User: The target is disease resistance protein RPM1 from Salvia.

Target sequence: MVGEAEWTPDEGMFARLKYLQIKYYDLIEWDAHSSHFPVLESLVVIGLSKLCEIPSGIGEIPTLRYIYLKYCSLPAAISAVRIIEEQEEYGNEELRVEVEFWEQKESEMFREMMKEEGLTTNNFHLIT

Starting binder: QRYLEPAGATPISEAEMERLLAENGYDYRLGIPQAYRRRSDGKYFAVFFNPRGRMILVAELFPQ

The predicted pose of the binder on its target:
């Protein structure tokens, strides 16, 4: 549906999915919980410039080890780092995030936002 | 390669795709599939196209 900006996954549809890549340029809101992707190991999100947040429930997926955000918004990238720090507080140090932006200026703004938020995780990599 | 994509991969036959999808528990409810074998490491994967344009989903396929 052209213009549909929200996605809530169907329960059970992704019961065996270990690798999810989303390339959906007009998605604004992703309403996801760990039960939607119970065995997911890797999440890759590319070019979702209108998405401002990776749902925190994604971080609660017990098997998740990797999130890669390529060409996404600054708020979305920051939200993914917050997920890592939240998971580290609960004892999960297995989750890694990598982030890549189109331009160096965005990478610089991201570093400043990280500092402003006090985000210091070791499980994060900014690709430049 | 940090992600699975058709660039650098060879399409597989429809028959092989159908078999791998079935073995991995995937079907057309995920979207319209195209499947590939990545040349660099031989990994199989499927790309599911949402006909309404809401999402492109990629799933790794594990042969039996």
């Amino acid at each position: 549906m052209v213009g549909e900006a929200e996605w809530t996954p169907d329960e059970g549809m992704f019961a065996r999915l270990k690798y999810l890549q989303i390339k959906y340029y007009d998605l604004i809101e992703w309403d996801a919980h760990s039960s939607h992707f119970p065995v997911l190991e890797s999440l890759v999100v590319i070019g979702l410039s209108k998405l401002c947040e990776i749902p925190s429930g994604i971080g609660e997926i017990p098997t998740l080890r990797y999130i890669y955000l390529k060409y996404c918004s600054l708020p979305a990238a920051i939200s993914a780092v917050r997920i890592i720090e939240e998971q580290e507080e609960y004892g999960n140090e297995e989750l890694r995030v990598e982030v890549e932006f189109w331009e160096q200026k965005e990478s610089e703004m991201f570093r400043e936002m990280m500092k402003e938020e006090g985000l210091t995780t070791n499980n994060f990599h900014l690709i430049t | 390669q940090r992600y699975l994509e058709p660039a650098g991969a060879t399409p597989i036959s429809e028959a092989e795709m159908e078999r791998l999808l079935a073995e991995n528990g995937y079907d057309y409810r995920l979207g319209i599939p195209q499947a590939y074998r990545r040349r660099s490491d031989g990994k199989y994967f499927a790309v599911f196209f949402n006909p309404r344009g809401r999402m492109i989903l990629v799933a790794e396929l594990f042969p039996q």

All structures and binding effects here are computed, not measured.

True or false: relative to the starting binder, L4->F with I56->M would favor binding.

Expert: True, predicted binding improves greatly. Binder loop residue 4 trades packing on target Y19 for backbone hydrogen bonds with Y19 and Q21, while strand residue 56 keeps its backbone bond to target K23. Binder Y3 and F45 also settle against target Q21 and Y19, respectively. Neither mutation can be credited alone, and both carry forward into the reference, the best design so far.

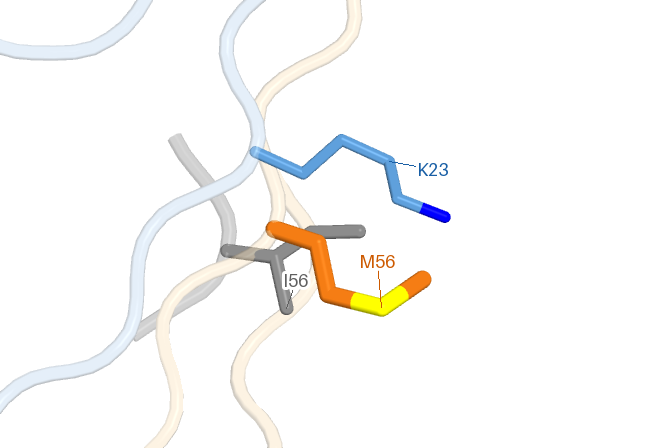
I56->M beside target K23, with the old side chain gray, the new one orange and the target blue. Here and below, any dashes link polar atoms that lie close in one sampled model; the description keeps to bonds found in a majority of the models.

User: Can I order R2->W with E60->L without worrying about losing binding?

Expert: No, predicted binding drops sharply. Binder loop residue R2 had packed on target Y68, E98 and I127 and formed a salt bridge with E98, which tryptophan cannot do. Binder E60 only grazed target Y19. The variant has no reliable pose, so its contacts are unknown.

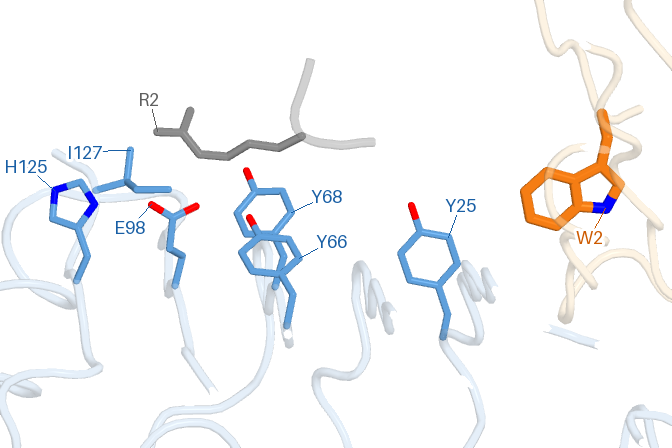
R2->W overlaid on the reference pose, near target Y68, E98 and I127.

User: Would R52->E bind less well than the reference?

Expert: Yes, far less well in the prediction. Binder loop residue R52 had a salt bridge with target E4. No dependable pose emerges, but reversing the charge plausibly turns attraction into repulsion.

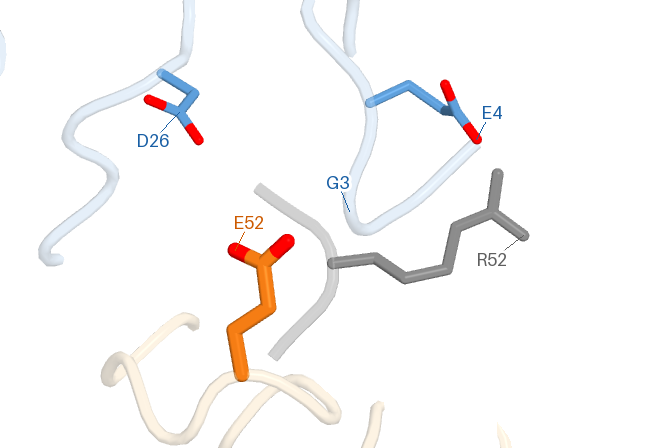
R52->E overlaid on the reference pose, near target G3, E4 and D26.

User: True or false: E60->W would favor binding.

Expert: False; it is predicted to disfavor binding strongly. Binder strand residue E60 only brushed target Y19, so its contacts don't explain the loss. Tryptophan may be too bulky, though its placement is uncertain.

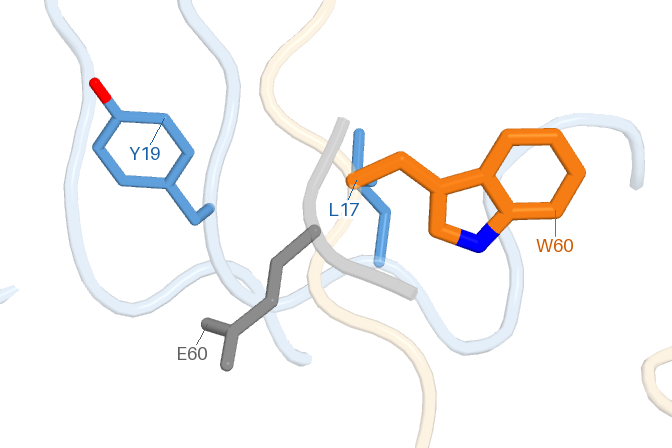
E60->W overlaid on the reference pose, near target L17 and Y19.

User: Can I order E23->D with F45->L without losing binding?

Expert: No, expect a large drop. Binder helix residue 23 keeps its backbone hydrogen bond with target R16, but strand residue 45 loses its packing on target Y19. That points toward the missing aromatic ring, although this trial doesn't isolate it.

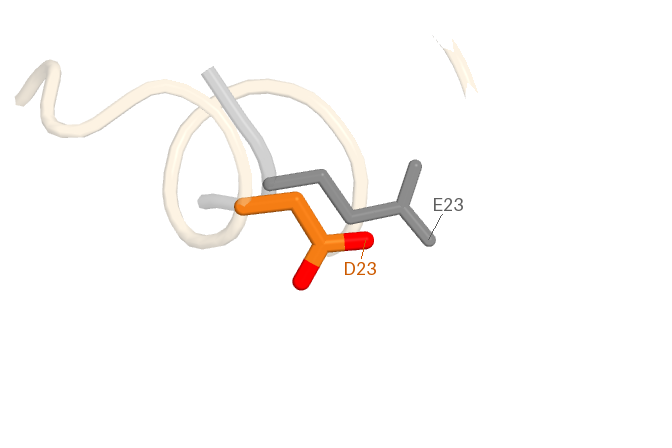
E23->D, with no target residue close enough to be drawn.

User: Would Y3->Q bind less well than the reference?

Expert: Yes, modelled binding is weaker. Binder loop residue Y3 lay against target Q21, V44, I46, Y68 and K70. Glutamine retains the hydrogen bond to K70 but packs only on I46, suggesting that the broad ring helps in this design.

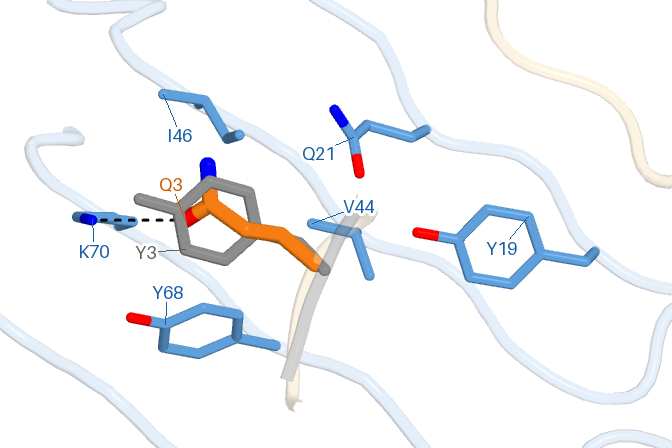
Y3->Q among target Q21, V44, I46, Y68 and K70.

User: True or false: R2->W with N50->K would favor binding.

Expert: False; computed binding is much weaker. Binder W2 rests on target Y66 and Y68 but gives up the E98 salt bridge and I127 contact. Binder strand residue 50 also loses its packing on target V2, so either mutation could be responsible.

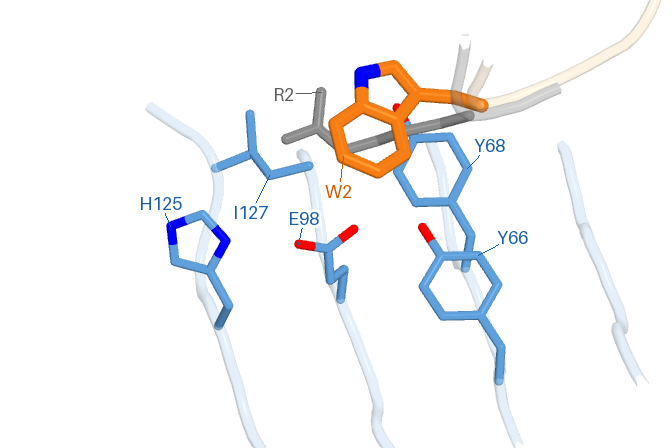
R2->W near target Y66, Y68 and E98.

User: Can I order Y26->K with R29->Y and keep binding?

Expert: No, binding is predicted to fall steeply. In the binder's loop, Y26 skimmed target M13 and L17, and R29 packed on M13. Neither replacement holds a steady contact, which may leave this hydrophobic patch less covered.

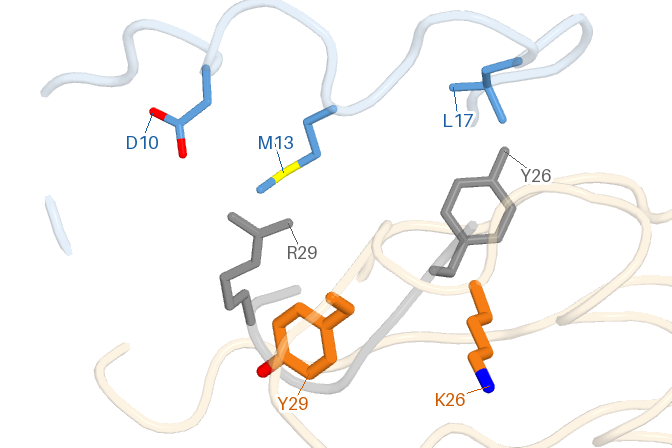
Y26->K and R29->Y near target D10, M13 and L17.

User: Would R29->M with R52->Q bind less well than the reference?

Expert: Yes, predicted binding is far weaker, with no trustworthy pose. Binder R29 had rested on target M13, and binder R52 had paired with target E4. Neutral glutamine cannot keep that salt bridge, a possible cause, though the mutations' effects aren't separated.

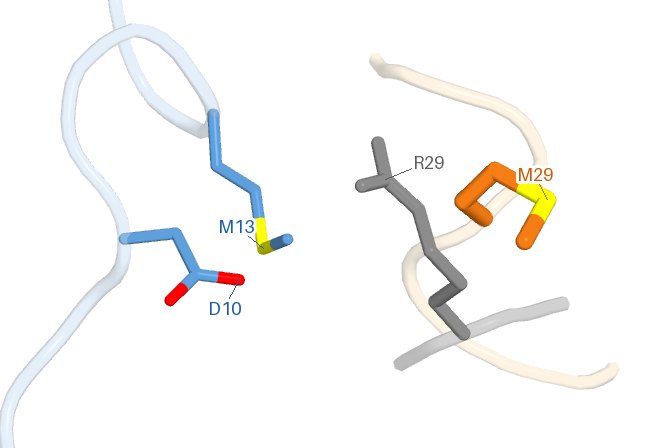
R29->M near target D10 and M13.

User: True or false: G53->R would favor binding.

Expert: True, and the predicted gain is large. The binder's loop glycine hardly touched the target. Arginine packs against target E4, W7 and Y24, forms a salt bridge with E4, and hydrogen-bonds to Y24 and the E6 backbone. Its length and positive charge appear to suit this acidic, aromatic patch. Binder R52 and R54 also gain hydrogen bonds to the backbone of target E4 and M1, respectively. G53->R joins the reference.

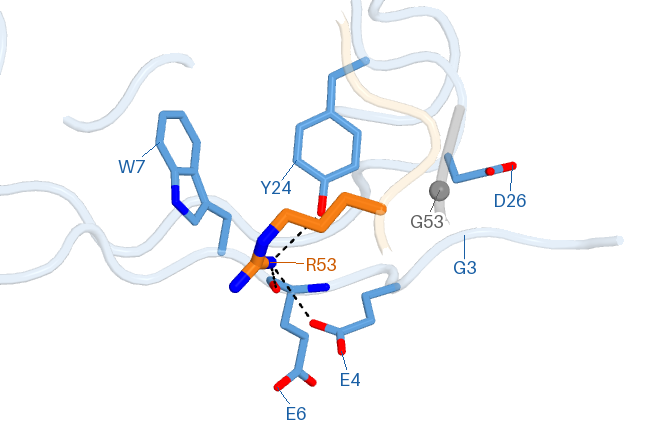
G53->R among target E4, E6, W7 and Y24.

User: Can I order R2->M with V58->L without losing binding?

Expert: No, modelled binding drops substantially. Binder M2 touches target Y66 instead of Y68, E98 and I127. Binder strand residue 58 keeps its backbone bond and packing with target Q21 and adds Y19. The lost E98 salt bridge is again a suspect, but not an isolated one.

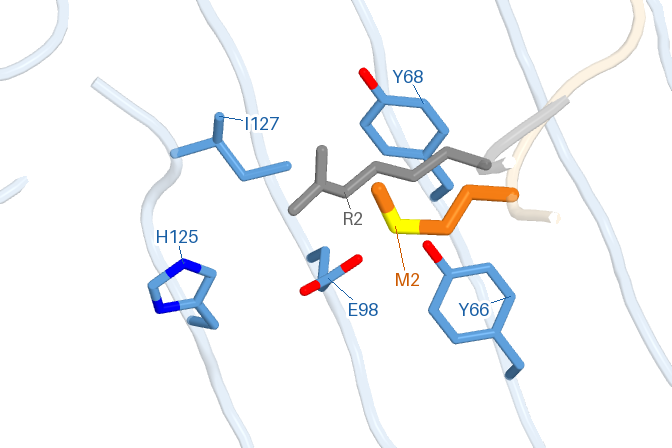
R2->M near target Y66, Y68, E98 and I127.

User: Would M56->E bind less well than the reference?

Expert: No, it is predicted to bind about as well. Binder residue 56 holds target K23 backbone to backbone, which either side chain allows. The reference keeps methionine.

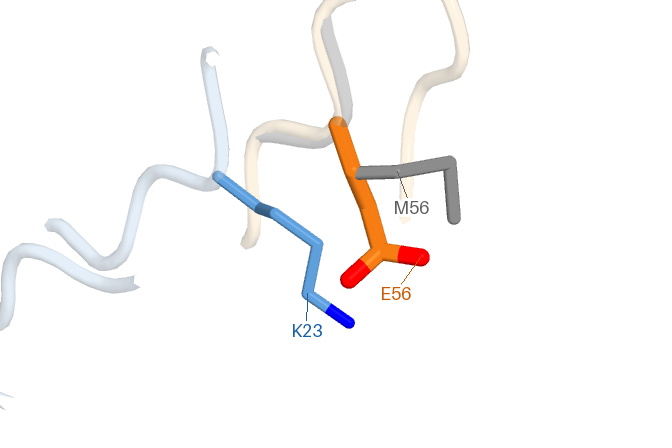
M56->E beside target K23.

User: True or false: F62->L would favor binding.

Expert: False; computed binding is essentially unaffected. Binder loop residue F62 packed on target K18, whereas leucine merely grazes target R16. The K18 contact seems dispensable, though F62 stays.

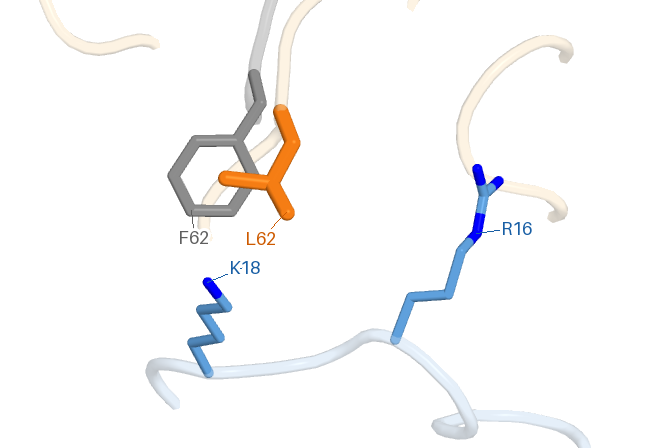
F62->L near target R16 and K18.

User: Can I order M56->W with A59->F without losing binding?

Expert: Yes, binding is expected to hold steady. On the binder's strand, W56 keeps its backbone bond and adds packing on target K23, while F59 reaches target F14, L17 and L20, where alanine made little contact. Binder F4 loses its bond to target Y19, and binder Y3 and L57 lose some packing, perhaps offsetting those gains. Neither mutation is kept.

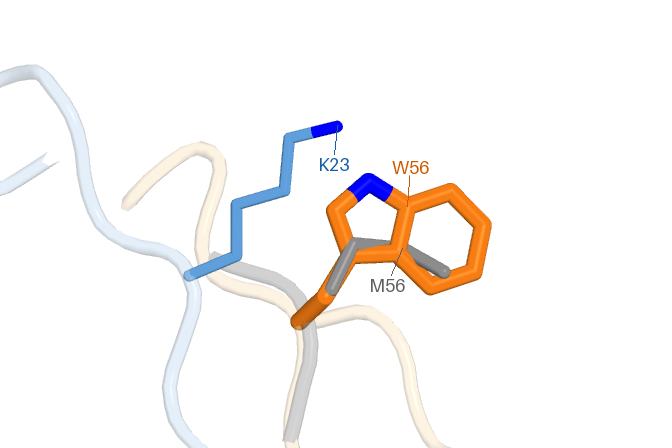
M56->W beside target K23.

User: Would F45->D with L57->R bind less well than the reference?

Expert: Yes, much less well by prediction, and no reliable pose forms. Binder F45 had covered target Y19, and binder L57 sat against target W7, F14, L20 and I22. Both mutations put charged strand residues against largely nonpolar surfaces, which is probably costly.

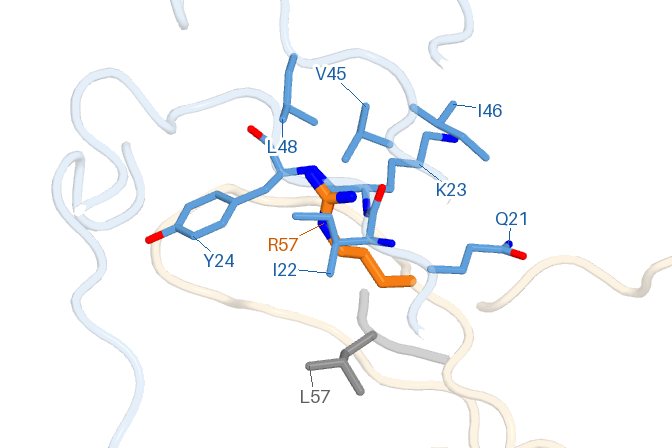
L57->R overlaid on the reference pose, near target Q21, I22, K23 and Y24.

User: True or false: on the current reference, Y3->Q would favor binding.

Expert: False; predicted binding barely changes, and Y3 stays. Binder Q3 hydrogen-bonds to target K70 but gives up the ring's packing, including on V44, I46 and Y68. This mutation hurt before G53->R, so the added arginine may make the loss tolerable.

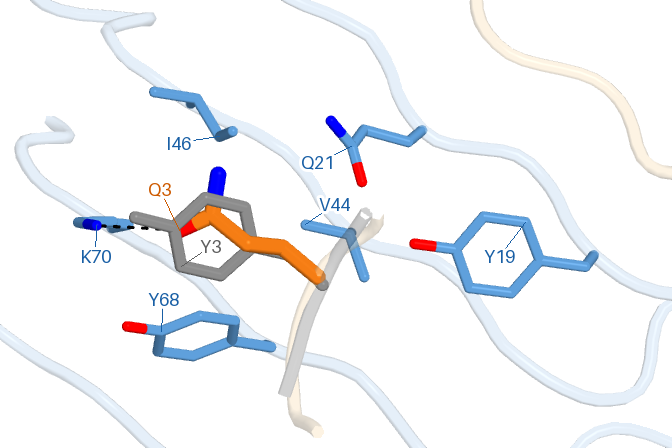
Y3->Q near target V44, I46, Y68 and K70.

User: Can I order F4->I without worrying about binding?

Expert: No, a large loss is predicted. Binder I4 keeps the backbone bond with target Q21 but replaces the one with Y19 by packing. Binder R2 stops packing on target E98, and binder Y3 leaves target V44 and Y68. Isoleucine, branched close to the backbone, may shift the whole loop.

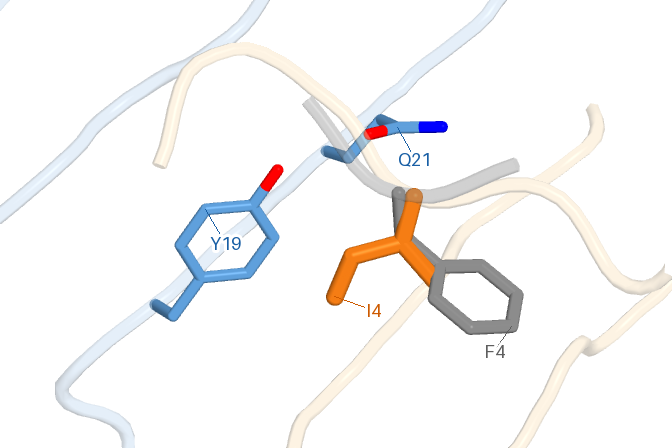
F4->I beside target Y19 and Q21.

User: Would R54->G with V58->I bind less well than the reference?

Expert: Yes, computed binding is weaker. Binder strand residue R54 packed on target M1 and G3, hydrogen-bonded to the M1 backbone and formed a salt bridge with D26. Glycine loses these, and neighboring binder R52 loosens on target E4. Binder I58 preserves the contacts with target Q21, making R54->G the likelier cause.

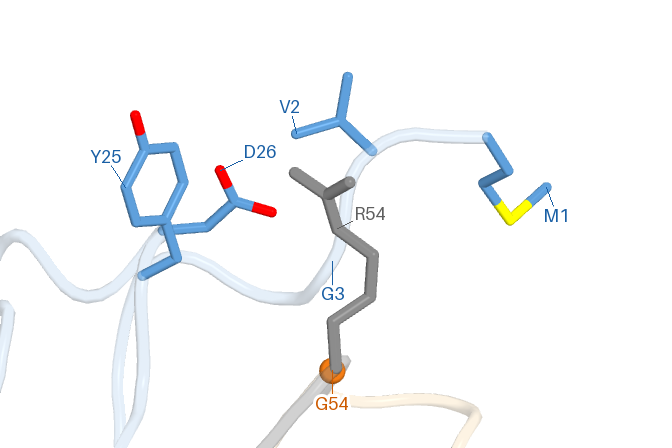
R54->G near target M1, G3 and D26.

User: True or false: F45->Y with M56->E would favor binding.

Expert: False; modelled binding is about the same, and the reference stands. Binder Y45 still offers target Y19 an aromatic ring, and binder E56 retains the backbone bond to target K23.

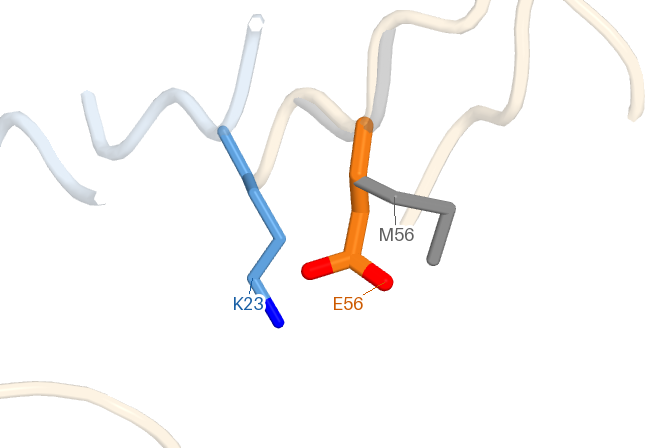
M56->E next to target K23.

User: Which design is best overall, and what does this target want?

Expert: The best carries L4->F, I56->M and G53->R, and is predicted to bind far better than the start.

Final binder: QRYFEPAGATPISEAEMERLLAENGYDYRLGIPQAYRRRSDGKYFAVFFNPRRRMMLVAELFPQ

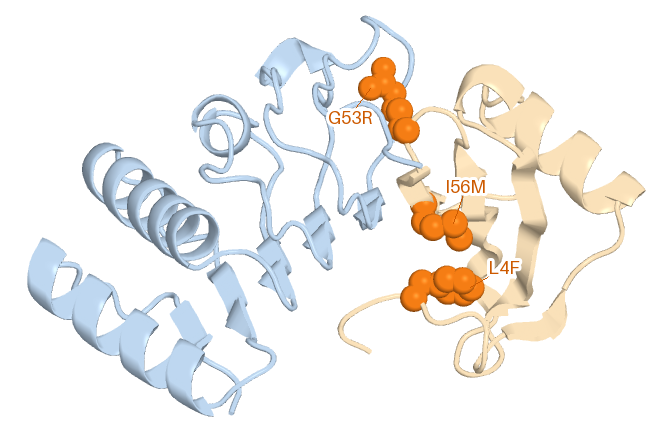
The final complex, with the target pale blue, the binder pale orange and side chains that differ from the start as orange spheres.

The predictions favor a binder strand whose residues 56 and 58 pair through the backbone with target K23 and Q21. Just before them, they favor arginines at 52, 53 and 54, facing target E4 and D26, with binder R53 also reaching target W7 and Y24.

Elsewhere on the binder, they favor phenylalanine over isoleucine at 4. Paired mutations suggest keeping arginine at 2 for target E98, an aromatic ring at 45 for target Y19, and a hydrophobic residue at 57 for target W7, F14, L20 and I22. Binder position 56 tolerates varied side chains, 62 accepts leucine, and Y3 matters less once R53 is present.

They disfavor negative charge at binder position 52 and tryptophan at 60 and, less certainly, charges at 45 and 57, glycine at 54, and replacing Y26 and R29.